Scientist: The target is the bacterial UPF0102 protein DFR74_101721, or possibly one domain of it, and the binder is a nanobody.

Target sequence: MGDARRVADKQALGAYGEELAARYLVAAGMEIVARNWRCRYGELDLIARTSDTTAFVEVKTRTGFGFGTPAEAVTFAKQQRIRRLALLWLAEQDGPWRRIRFDVVSVLIIRGRQPEVRHLEAVF

Starting design: QLQLVESGGGLVQAGGSLRLSCTASGSTVKMGWFRQGPGKEREFVAYISLSGSTTYYADSVKGRFTISRDNAKNTLYLQMNSLKSEDTAVYYCAARDYLNIAIEVWGKGTRVTVSS

The predicted pose of the binder on its target:
Amino acid sequence: MGDARRVADKQALGAYGEELAARYLVAAGMEIVARNWRCRYGELDLIARTSDTTAFVEVKTRTGFGFGTPAEAVTFAKQQRIRRLALLWLAEQDGPWRRIRFDVVSVLIIRGRQPEVRHLEAVF
Amino acid sequence: QLQLVESGGGLVQAGGSLRLSCTASGSTVKMGWFRQGPGKEREFVAYISLSGSTTYYADSVKGRFTISRDNAKNTLYLQMNSLKSEDTAVYYCAARDYLNIAIEVWGKGTRVTVSS
């Protein structure tokens, strides 16, 4: 129960954080065109767009103000993987030339508070 | 650093043809052409995917312009036929950097003047 519950709680929290991120992006005027897009090389959290931009959005969900890397940080290795996955997704698309952007949405969930959502554009 | 160098611009009579070239110094994915006429904002002309299997054209040039690429030469082409005075512009080559597709690289442009 302990380890299995902790894993289930973490997965549910991540899914809730991604839902909050998606709602935030829609409220900001973007269209969500994919969620948890997968191929054999990995997964992209959210893909959102406007008329002139496609954003590949990494969602980072936290439950506290603990020590560690900044919420918006994405390692160089993770950045390279996201860029490769974005290229694979883009190969399936056609339509007008849109700019490409890599964003982070940070979601802070603390019991007794409204969730805090931060959208950081063009982080990498 | 990826660099793009355009060539092939010049003066041509209306109804005539020109072929623009753009040579890339490194690996690219999507490549395209944009243009900027006198006193106008830069506008999209056409793009082509890395494989060449997907092309996309602005309505104003469909049927008259053909985009192509030769990946062995790292070169993008724009064949422009049935030219009109409205096609007078500086034509810019654009590409996405293979290493970071969020980076768009632009050439310095090549001038096309279509005389009546």
């Amino acid at each position: 129960m302990g380890d299995a519950r902790r894993v289930a709680d973490k997965q549910a929290l991540g899914a809730y954080g991604e839902e909050l991120a998606a709602r935030y992006l829609v409220a900001a005027g973007m269209e969500i065109v994919a969620r948890n897009w997968r191929c054999r090389y990995g997964e992209l959290d959210l893909i959102a767009r406007t008329s002139d931009t496609t954003a590949f959005v990494e969602v980072k969900t936290r439950t506290g103000f603990g020590f560690g890397t900044p919420a918006e940080a994405v390692t160089f290795a993770k950045q390279q993987r996201i860029r490769r996955l974005a290229l694979l997704w883009l190969a399936e698309q056609d339509g007008p030339w849109r700019r490409i952007r890599f964003d982070v949405v940070s979601v802070l969930i603390i019991r007794g508070r409204q969730p805090e959502v931060r959208h950081l554009e063009a982080v990498f | 650093q990826l660099q793009l160098v355009e060539s092939g611009g010049g003066l041509v009579q209306a109804g005539g043809s020109l072929r623009l070239s753009c040579t890339a110094s490194g690996s690219t994915v999507k490549m395209g052409w944009f243009r900027q006429g006198p006193g106008k904002e830069r506008e999209f002309v056409a793009y082509i995917s890395l494989s060449g299997s997907t092309t996309y054209y602005a309505d104003s040039v469909k049927g008259r312009f053909t985009i192509s690429r030769d990946n062995a030469k790292n070169t993008l082409y724009l064949q422009m036929n049935s030219l009109k005075s409205e096609d007078t512009a500086v034509y810019y080559c654009a590409a996405r950097d293979y290493l970071n597709i969020a980076i768009e690289v632009w050439g310095k442009g090549t001038r096309v003047t279509v005389s009546s």

Numbering runs sequentially along each chain, with no antibody scheme. How does the starting design sit on the target?

Colleague: It has no reliably predicted position, so no contacts can be assigned to it. All the structures and binding effects we discuss are computed, not measured.

Scientist: What does R96K do, in the binder's CDR3 loop?

Colleague: Predicted affinity decreases. Lysine keeps the positive charge but replaces arginine's flat guanidinium group with a small amine. Neither design is placed reliably, so contacts cannot explain the difference. The start remains the running best.

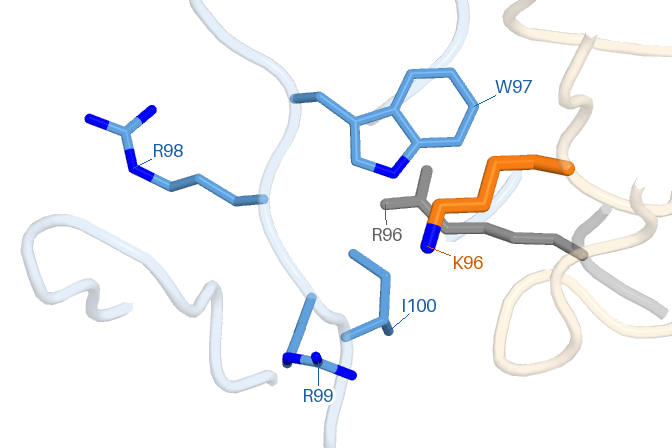
R96K near target Trp97, Arg98, Arg99 and Ile100, with the old side chain gray, the new one orange and target residues blue. Each close-up shows one of several predicted models, with close polar atoms joined by dashes; the text counts only contacts that most of the models share.

Scientist: And V29A, in CDR1?

Colleague: Predicted affinity increases, making this variant the running best. The nanobody now has a well-defined position, with its Ala29 just grazing Leu87 on a target helix. So light a contact hardly explains the gain. The smaller side chain may give the binder's loops room to settle against the target.

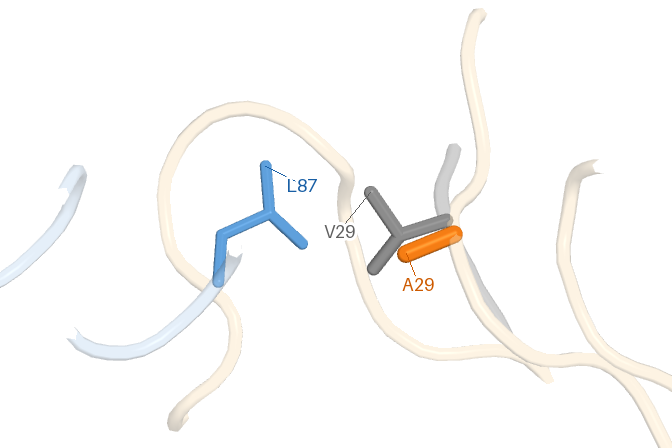
V29A beside target Leu87.

Scientist: With Ala29 carried forward, what about Y56L, just past CDR2?

Colleague: Predicted affinity decreases sharply. Binder Tyr56 lies against Gly95 and Pro96 in a target loop, while the leucine variant has no dependable placement. A flat aromatic ring suits proline and the exposed backbone of glycine, and a branched leucine probably cannot cover them as well.

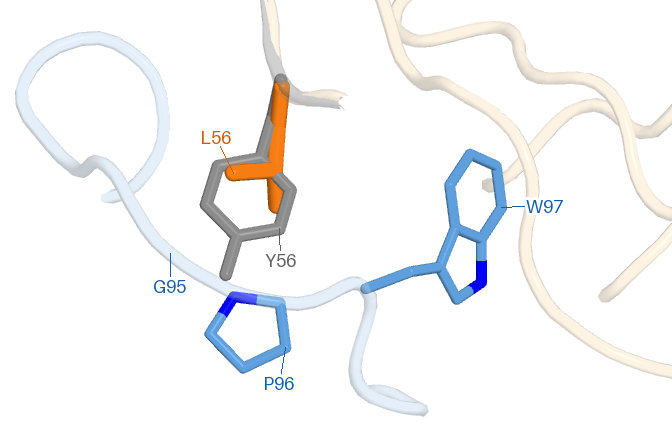
Y56L, overlaid on the earlier design's pose, with target Gly95, Pro96 and Trp97.

Scientist: How does R96K fare now that Ala29 is present?

Colleague: It brings a large decrease in predicted affinity. In the running best, binder Arg96 hydrogen bonds to the backbone of target Arg98 and rests against target Ile100. With lysine, the arrangement of the complex becomes uncertain, which suggests that arginine's reach and shape matter beyond its charge.

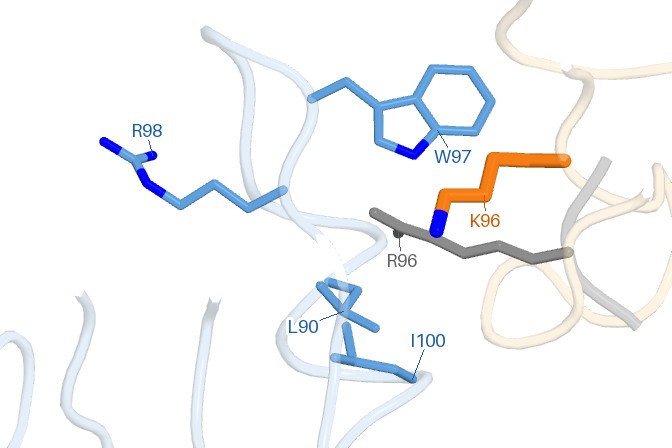
R96K among target Leu90, Trp97, Arg98 and Ile100.

Scientist: What happens with Y47F, at the edge of CDR2?

Colleague: Predicted affinity decreases steeply. Binder Tyr47 contacts target Gly95, Pro96 and Trp97, and hydrogen bonds to the Gly95 backbone. Phenylalanine lacks the hydroxyl, and the variant finds no clear position. Perhaps a ring this bulky is tolerated here only when it also supplies that bond.

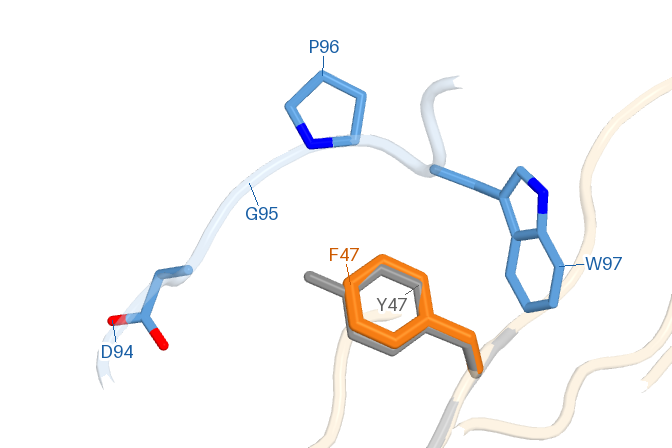
Y47F, overlaid on the earlier design's pose, with target Asp94, Gly95, Pro96 and Trp97.

Scientist: And E104V, toward the end of CDR3?

Colleague: That also greatly decreases predicted affinity. Binder Glu104 both touches target Trp97 and hydrogen bonds to it, and a carboxylate is a good partner for tryptophan's ring NH. Valine's side chain cannot accept such a bond, which may be why this variant has no reliable placement.

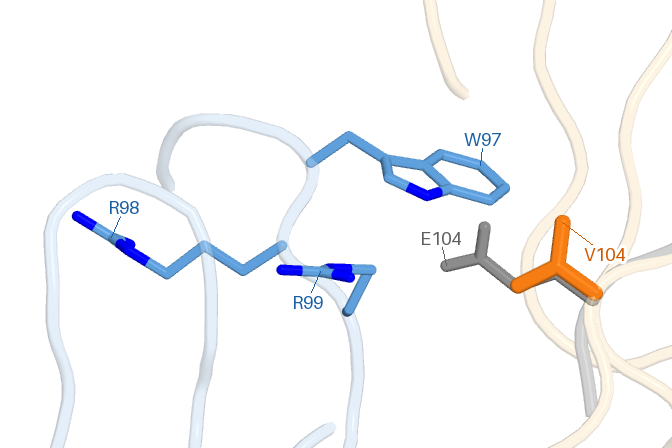
E104V, overlaid on the earlier design's pose, with target Trp97, Arg98 and Arg99.

Scientist: I101L moves a side-chain branch in the middle of CDR3. What follows?

Colleague: A large decrease in predicted affinity. Binder Ile101 nestles among the target's helix residues Ala86 and Leu87 and strand residues Ile100 and Phe102. Leucine is similarly hydrophobic and the same size, yet it leaves the docking uncertain. This patch seems sensitive to the exact shape that fills it.

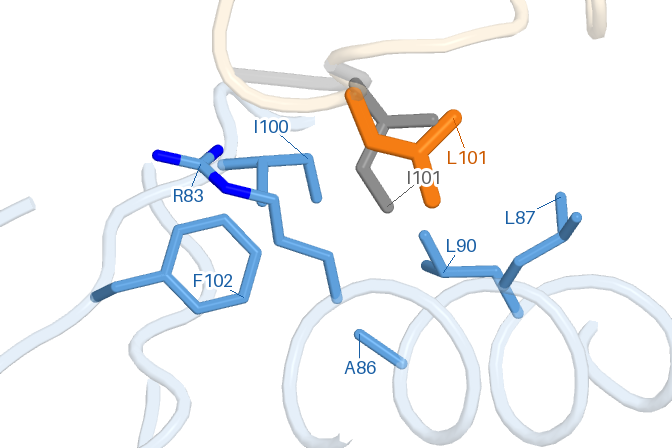
I101L among target Arg83, Ala86, Leu87, Leu90, Ile100 and Phe102.

Scientist: What about Y98F, in the same loop?

Colleague: Predicted affinity decreases. Binder Tyr98 leans on target Leu87, whereas phenylalanine keeps no consistent contact with the target. No hydrogen bond to the target appears for the tyrosine, so the hydroxyl's role is unclear, though it might help orient the ring.

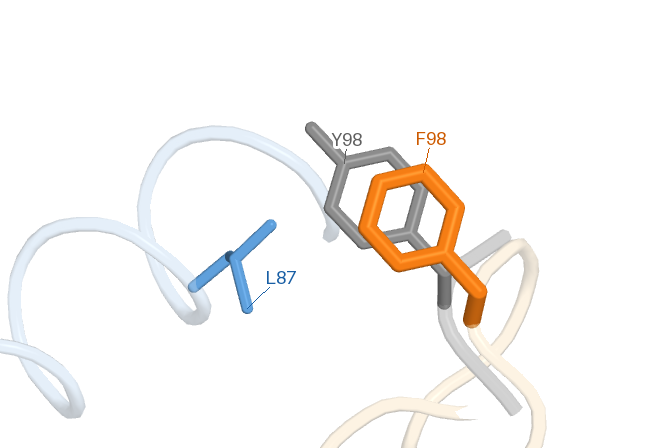
Y98F beside target Leu87.

Scientist: And next door, L99D?

Colleague: Predicted affinity decreases by a wide margin, and the binder's position is no longer clear. Binder Leu99 only brushes target Arg83, so its contacts do not explain so large an effect. Aspartate could in principle pair with that arginine, but it may instead disturb CDR3 or be costly to pull out of water.

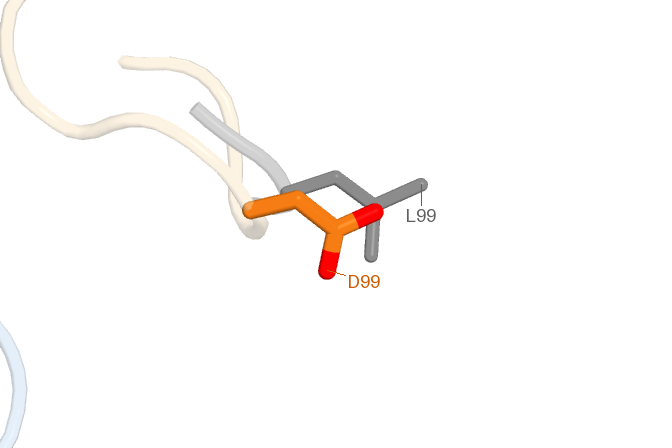
L99D, overlaid on the earlier design's pose, with no target residue near enough to be drawn.

Scientist: What does T54I do, in CDR2?

Colleague: It increases predicted affinity, and this variant becomes the running best. Binder Thr54 only skims Gln93 and Asp94 in the target loop, while isoleucine makes fuller contact with Asp94. The larger side chain probably helps by closing a gap, since even a charged residue offers carbon atoms to rest against.

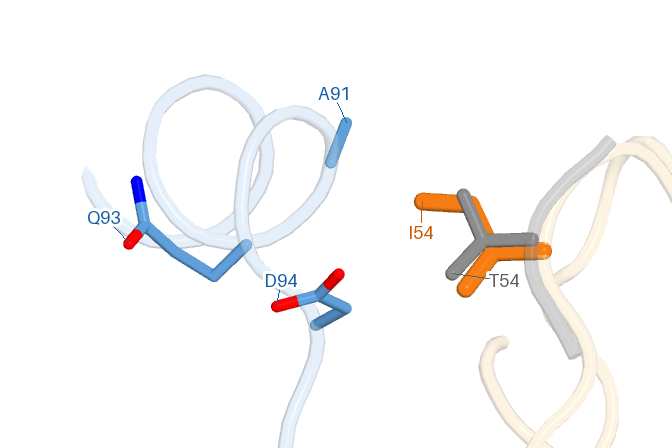
T54I near target Ala91, Gln93 and Asp94.

Scientist: With both Ala29 and Ile54 in place, how does R96K compare?

Colleague: Once more, predicted affinity decreases sharply. Binder Arg96 still bonds to the backbone of target Arg98 and contacts target Ile100, and the lysine variant again cannot be placed with confidence. Lysine falls short of arginine in all three backgrounds.

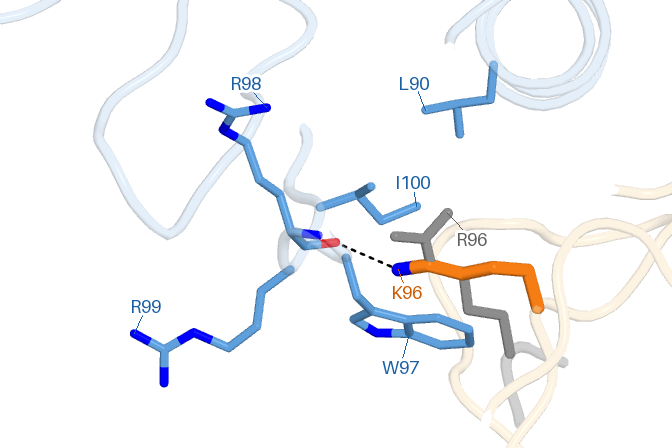
R96K with target Leu90, Trp97, Arg98, Arg99 and Ile100.

Scientist: What if position 101 takes a ring, with I101F?

Colleague: Predicted affinity decreases heavily. Binder Ile101 here touches target Ala86, Leu87, Leu90, Ile100 and Phe102, while the phenylalanine variant has no settled position. The ring may be too large for the space. Together with the leucine result, this points to a close fit around isoleucine.

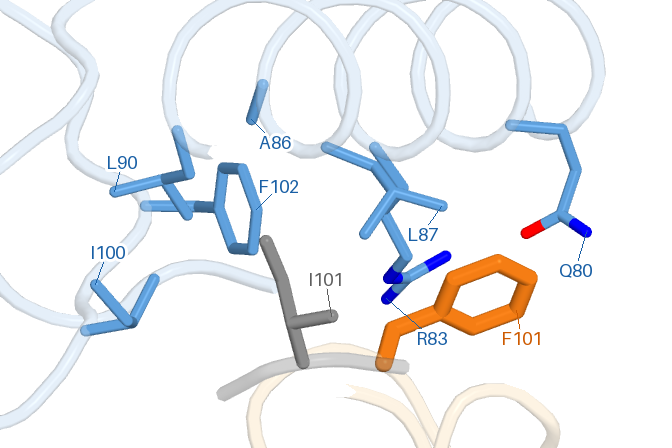
I101F, overlaid on the earlier design's pose, with target residues including Ala86, Leu87, Leu90, Ile100 and Phe102.

Scientist: Back at position 47, what is the effect of Y47V?

Colleague: Predicted affinity increases greatly, giving a new running best. Valine gives up tyrosine's contact and backbone hydrogen bond with target Gly95, but still touches target Trp97. Elsewhere, binder Lys30 gains contact with target Leu90 and a hydrogen bond to the backbone of target Gln93, and binder Phe44 meets target Pro96. In exchange, binder Asn100 loses its hydrogen bond to target Arg83, and binder Ile101 loses contact with target Phe102.

A plausible reading is that removing the ring lets the target loop seat differently. Phenylalanine, in the earlier background, loses the bond and keeps the bulk, whereas valine frees space.

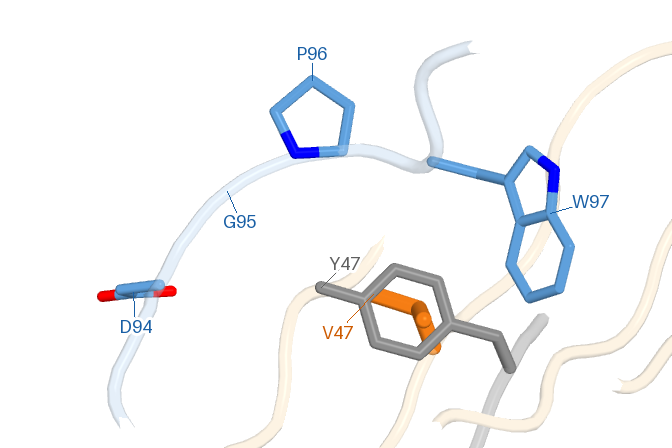
Y47V beside target Asp94, Gly95, Pro96 and Trp97.

Scientist: Carrying Val47 forward too, what about K30I, in CDR1?

Colleague: There is a large decrease in predicted affinity. Isoleucine keeps the contacts of binder Lys30 with target Leu90 and Trp97, but cannot make its hydrogen bond to the target's Gln93 backbone. Binder Asn100 regains its bond to target Arg83, while binder Ile101 loses contact with target Phe56. Lysine seems to do two jobs here, packing with its carbon chain and bonding with its amine.

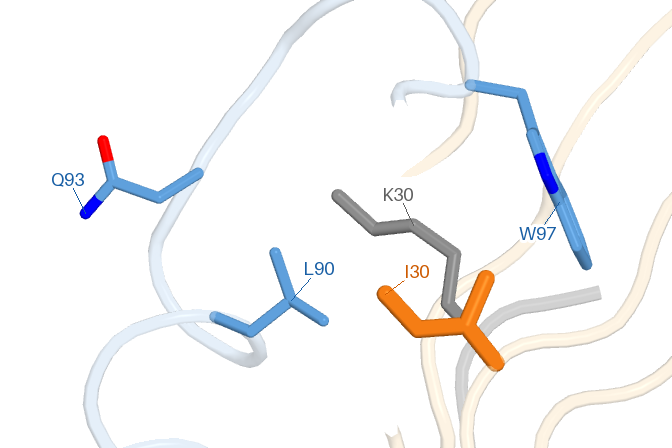
K30I with target Leu90, Gln93 and Trp97.

Scientist: And leucine there, K30L?

Colleague: Predicted affinity decreases steeply here too, and this time the binder has no trustworthy placement. Both hydrophobic replacements lack lysine's length and polar tip, which fits the idea that covering target Leu90 and Trp97 is only part of this position's role.

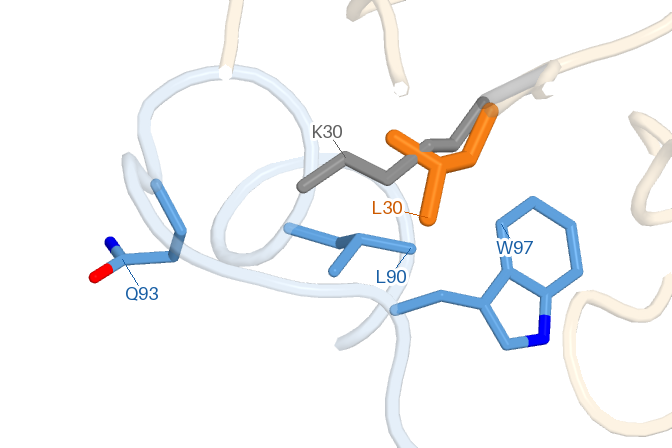
K30L, overlaid on the earlier design's pose, with target Leu90, Gln93 and Trp97.

Scientist: How does I54R do, back in CDR2?

Colleague: Predicted affinity is essentially unchanged, so the running best keeps Ile54, which now rests against target Glu92 and Asp94. Arginine also touches Glu92, hydrogen bonds to its backbone and forms a salt bridge with Asp94. However, binder Lys30 loses its bond to the target's Gln93 backbone. That loss, along with the cost of ordering and desolvating a long charged side chain, may cancel the gains.

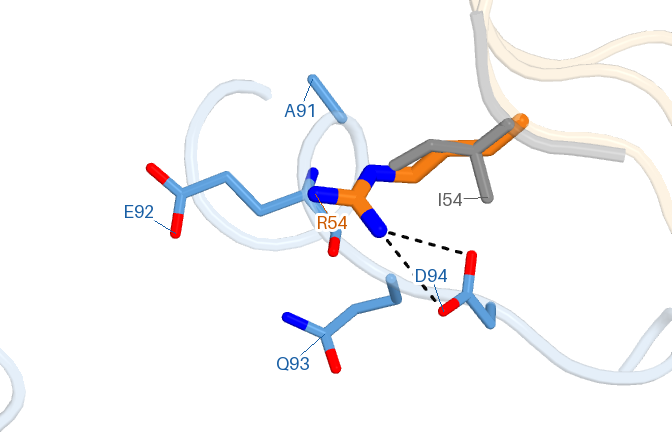
I54R near target Ala91, Glu92, Gln93 and Asp94.

Scientist: What about R96H, in CDR3?

Colleague: It strongly decreases predicted affinity. Like arginine, histidine touches target Trp97 and Ile100, but the hydrogen bond to the target's Arg98 backbone is gone. Binder Ile101 regains target Phe102, yet binder Lys30 loses target Leu90 and the Gln93 bond, and binder Asn100 loses contact with target Arg83. With the lysine variants, this suggests that arginine's backbone bond helps align the wider interface.

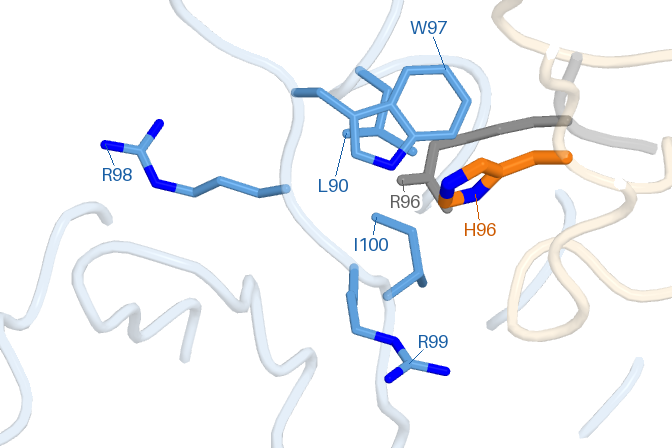
R96H among target Leu90, Trp97, Arg98, Arg99 and Ile100.

Scientist: Which design is best overall?

Colleague: The one combining V29A, T54I and Y47V. Its predicted affinity is far higher than the start's, and its interface is modelled with confidence.

Final design: QLQLVESGGGLVQAGGSLRLSCTASGSTAKMGWFRQGPGKEREFVAVISLSGSITYYADSVKGRFTISRDNAKNTLYLQMNSLKSEDTAVYYCAARDYLNIAIEVWGKGTRVTVSS

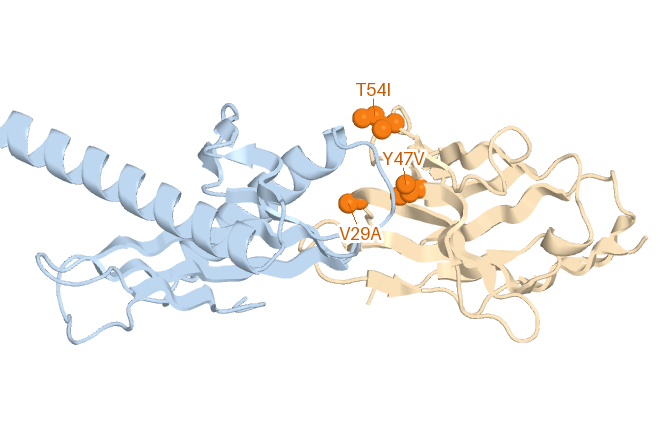
The whole final complex, with the target pale blue, the binder pale orange and the side chains that differ from the start as orange spheres.

Scientist: So what does this target want from a binder?

Colleague: The predictions favor surrounding Trp97 in the target loop, here with binder Lys30, Phe34, Phe44, Val47, Ala94, Arg96 and Glu104. Three of these also supply hydrogen bonds to the target: Lys30 to the Gln93 backbone, Arg96 to the Arg98 backbone and Glu104 to Trp97 itself.

They also favor filling the hydrophobic patch between the target's helix and strands with isoleucine at binder position 101, supported by Ala102. Tyrosines suit binder position 56, over target Gly95 and Pro96, and position 98, against target Leu87. Smaller side chains are preferred at binder positions 29 and 47, alanine and valine respectively, while position 54 takes isoleucine or arginine about equally well.

In the binder, the predictions argue against trading Lys30 or Glu104 for purely hydrophobic residues, keeping an aromatic ring at 47, or putting aspartate at 99. Even related residues are poor substitutes at the closely fitted positions: lysine or histidine at 96, and leucine or phenylalanine at 101, all decrease predicted affinity.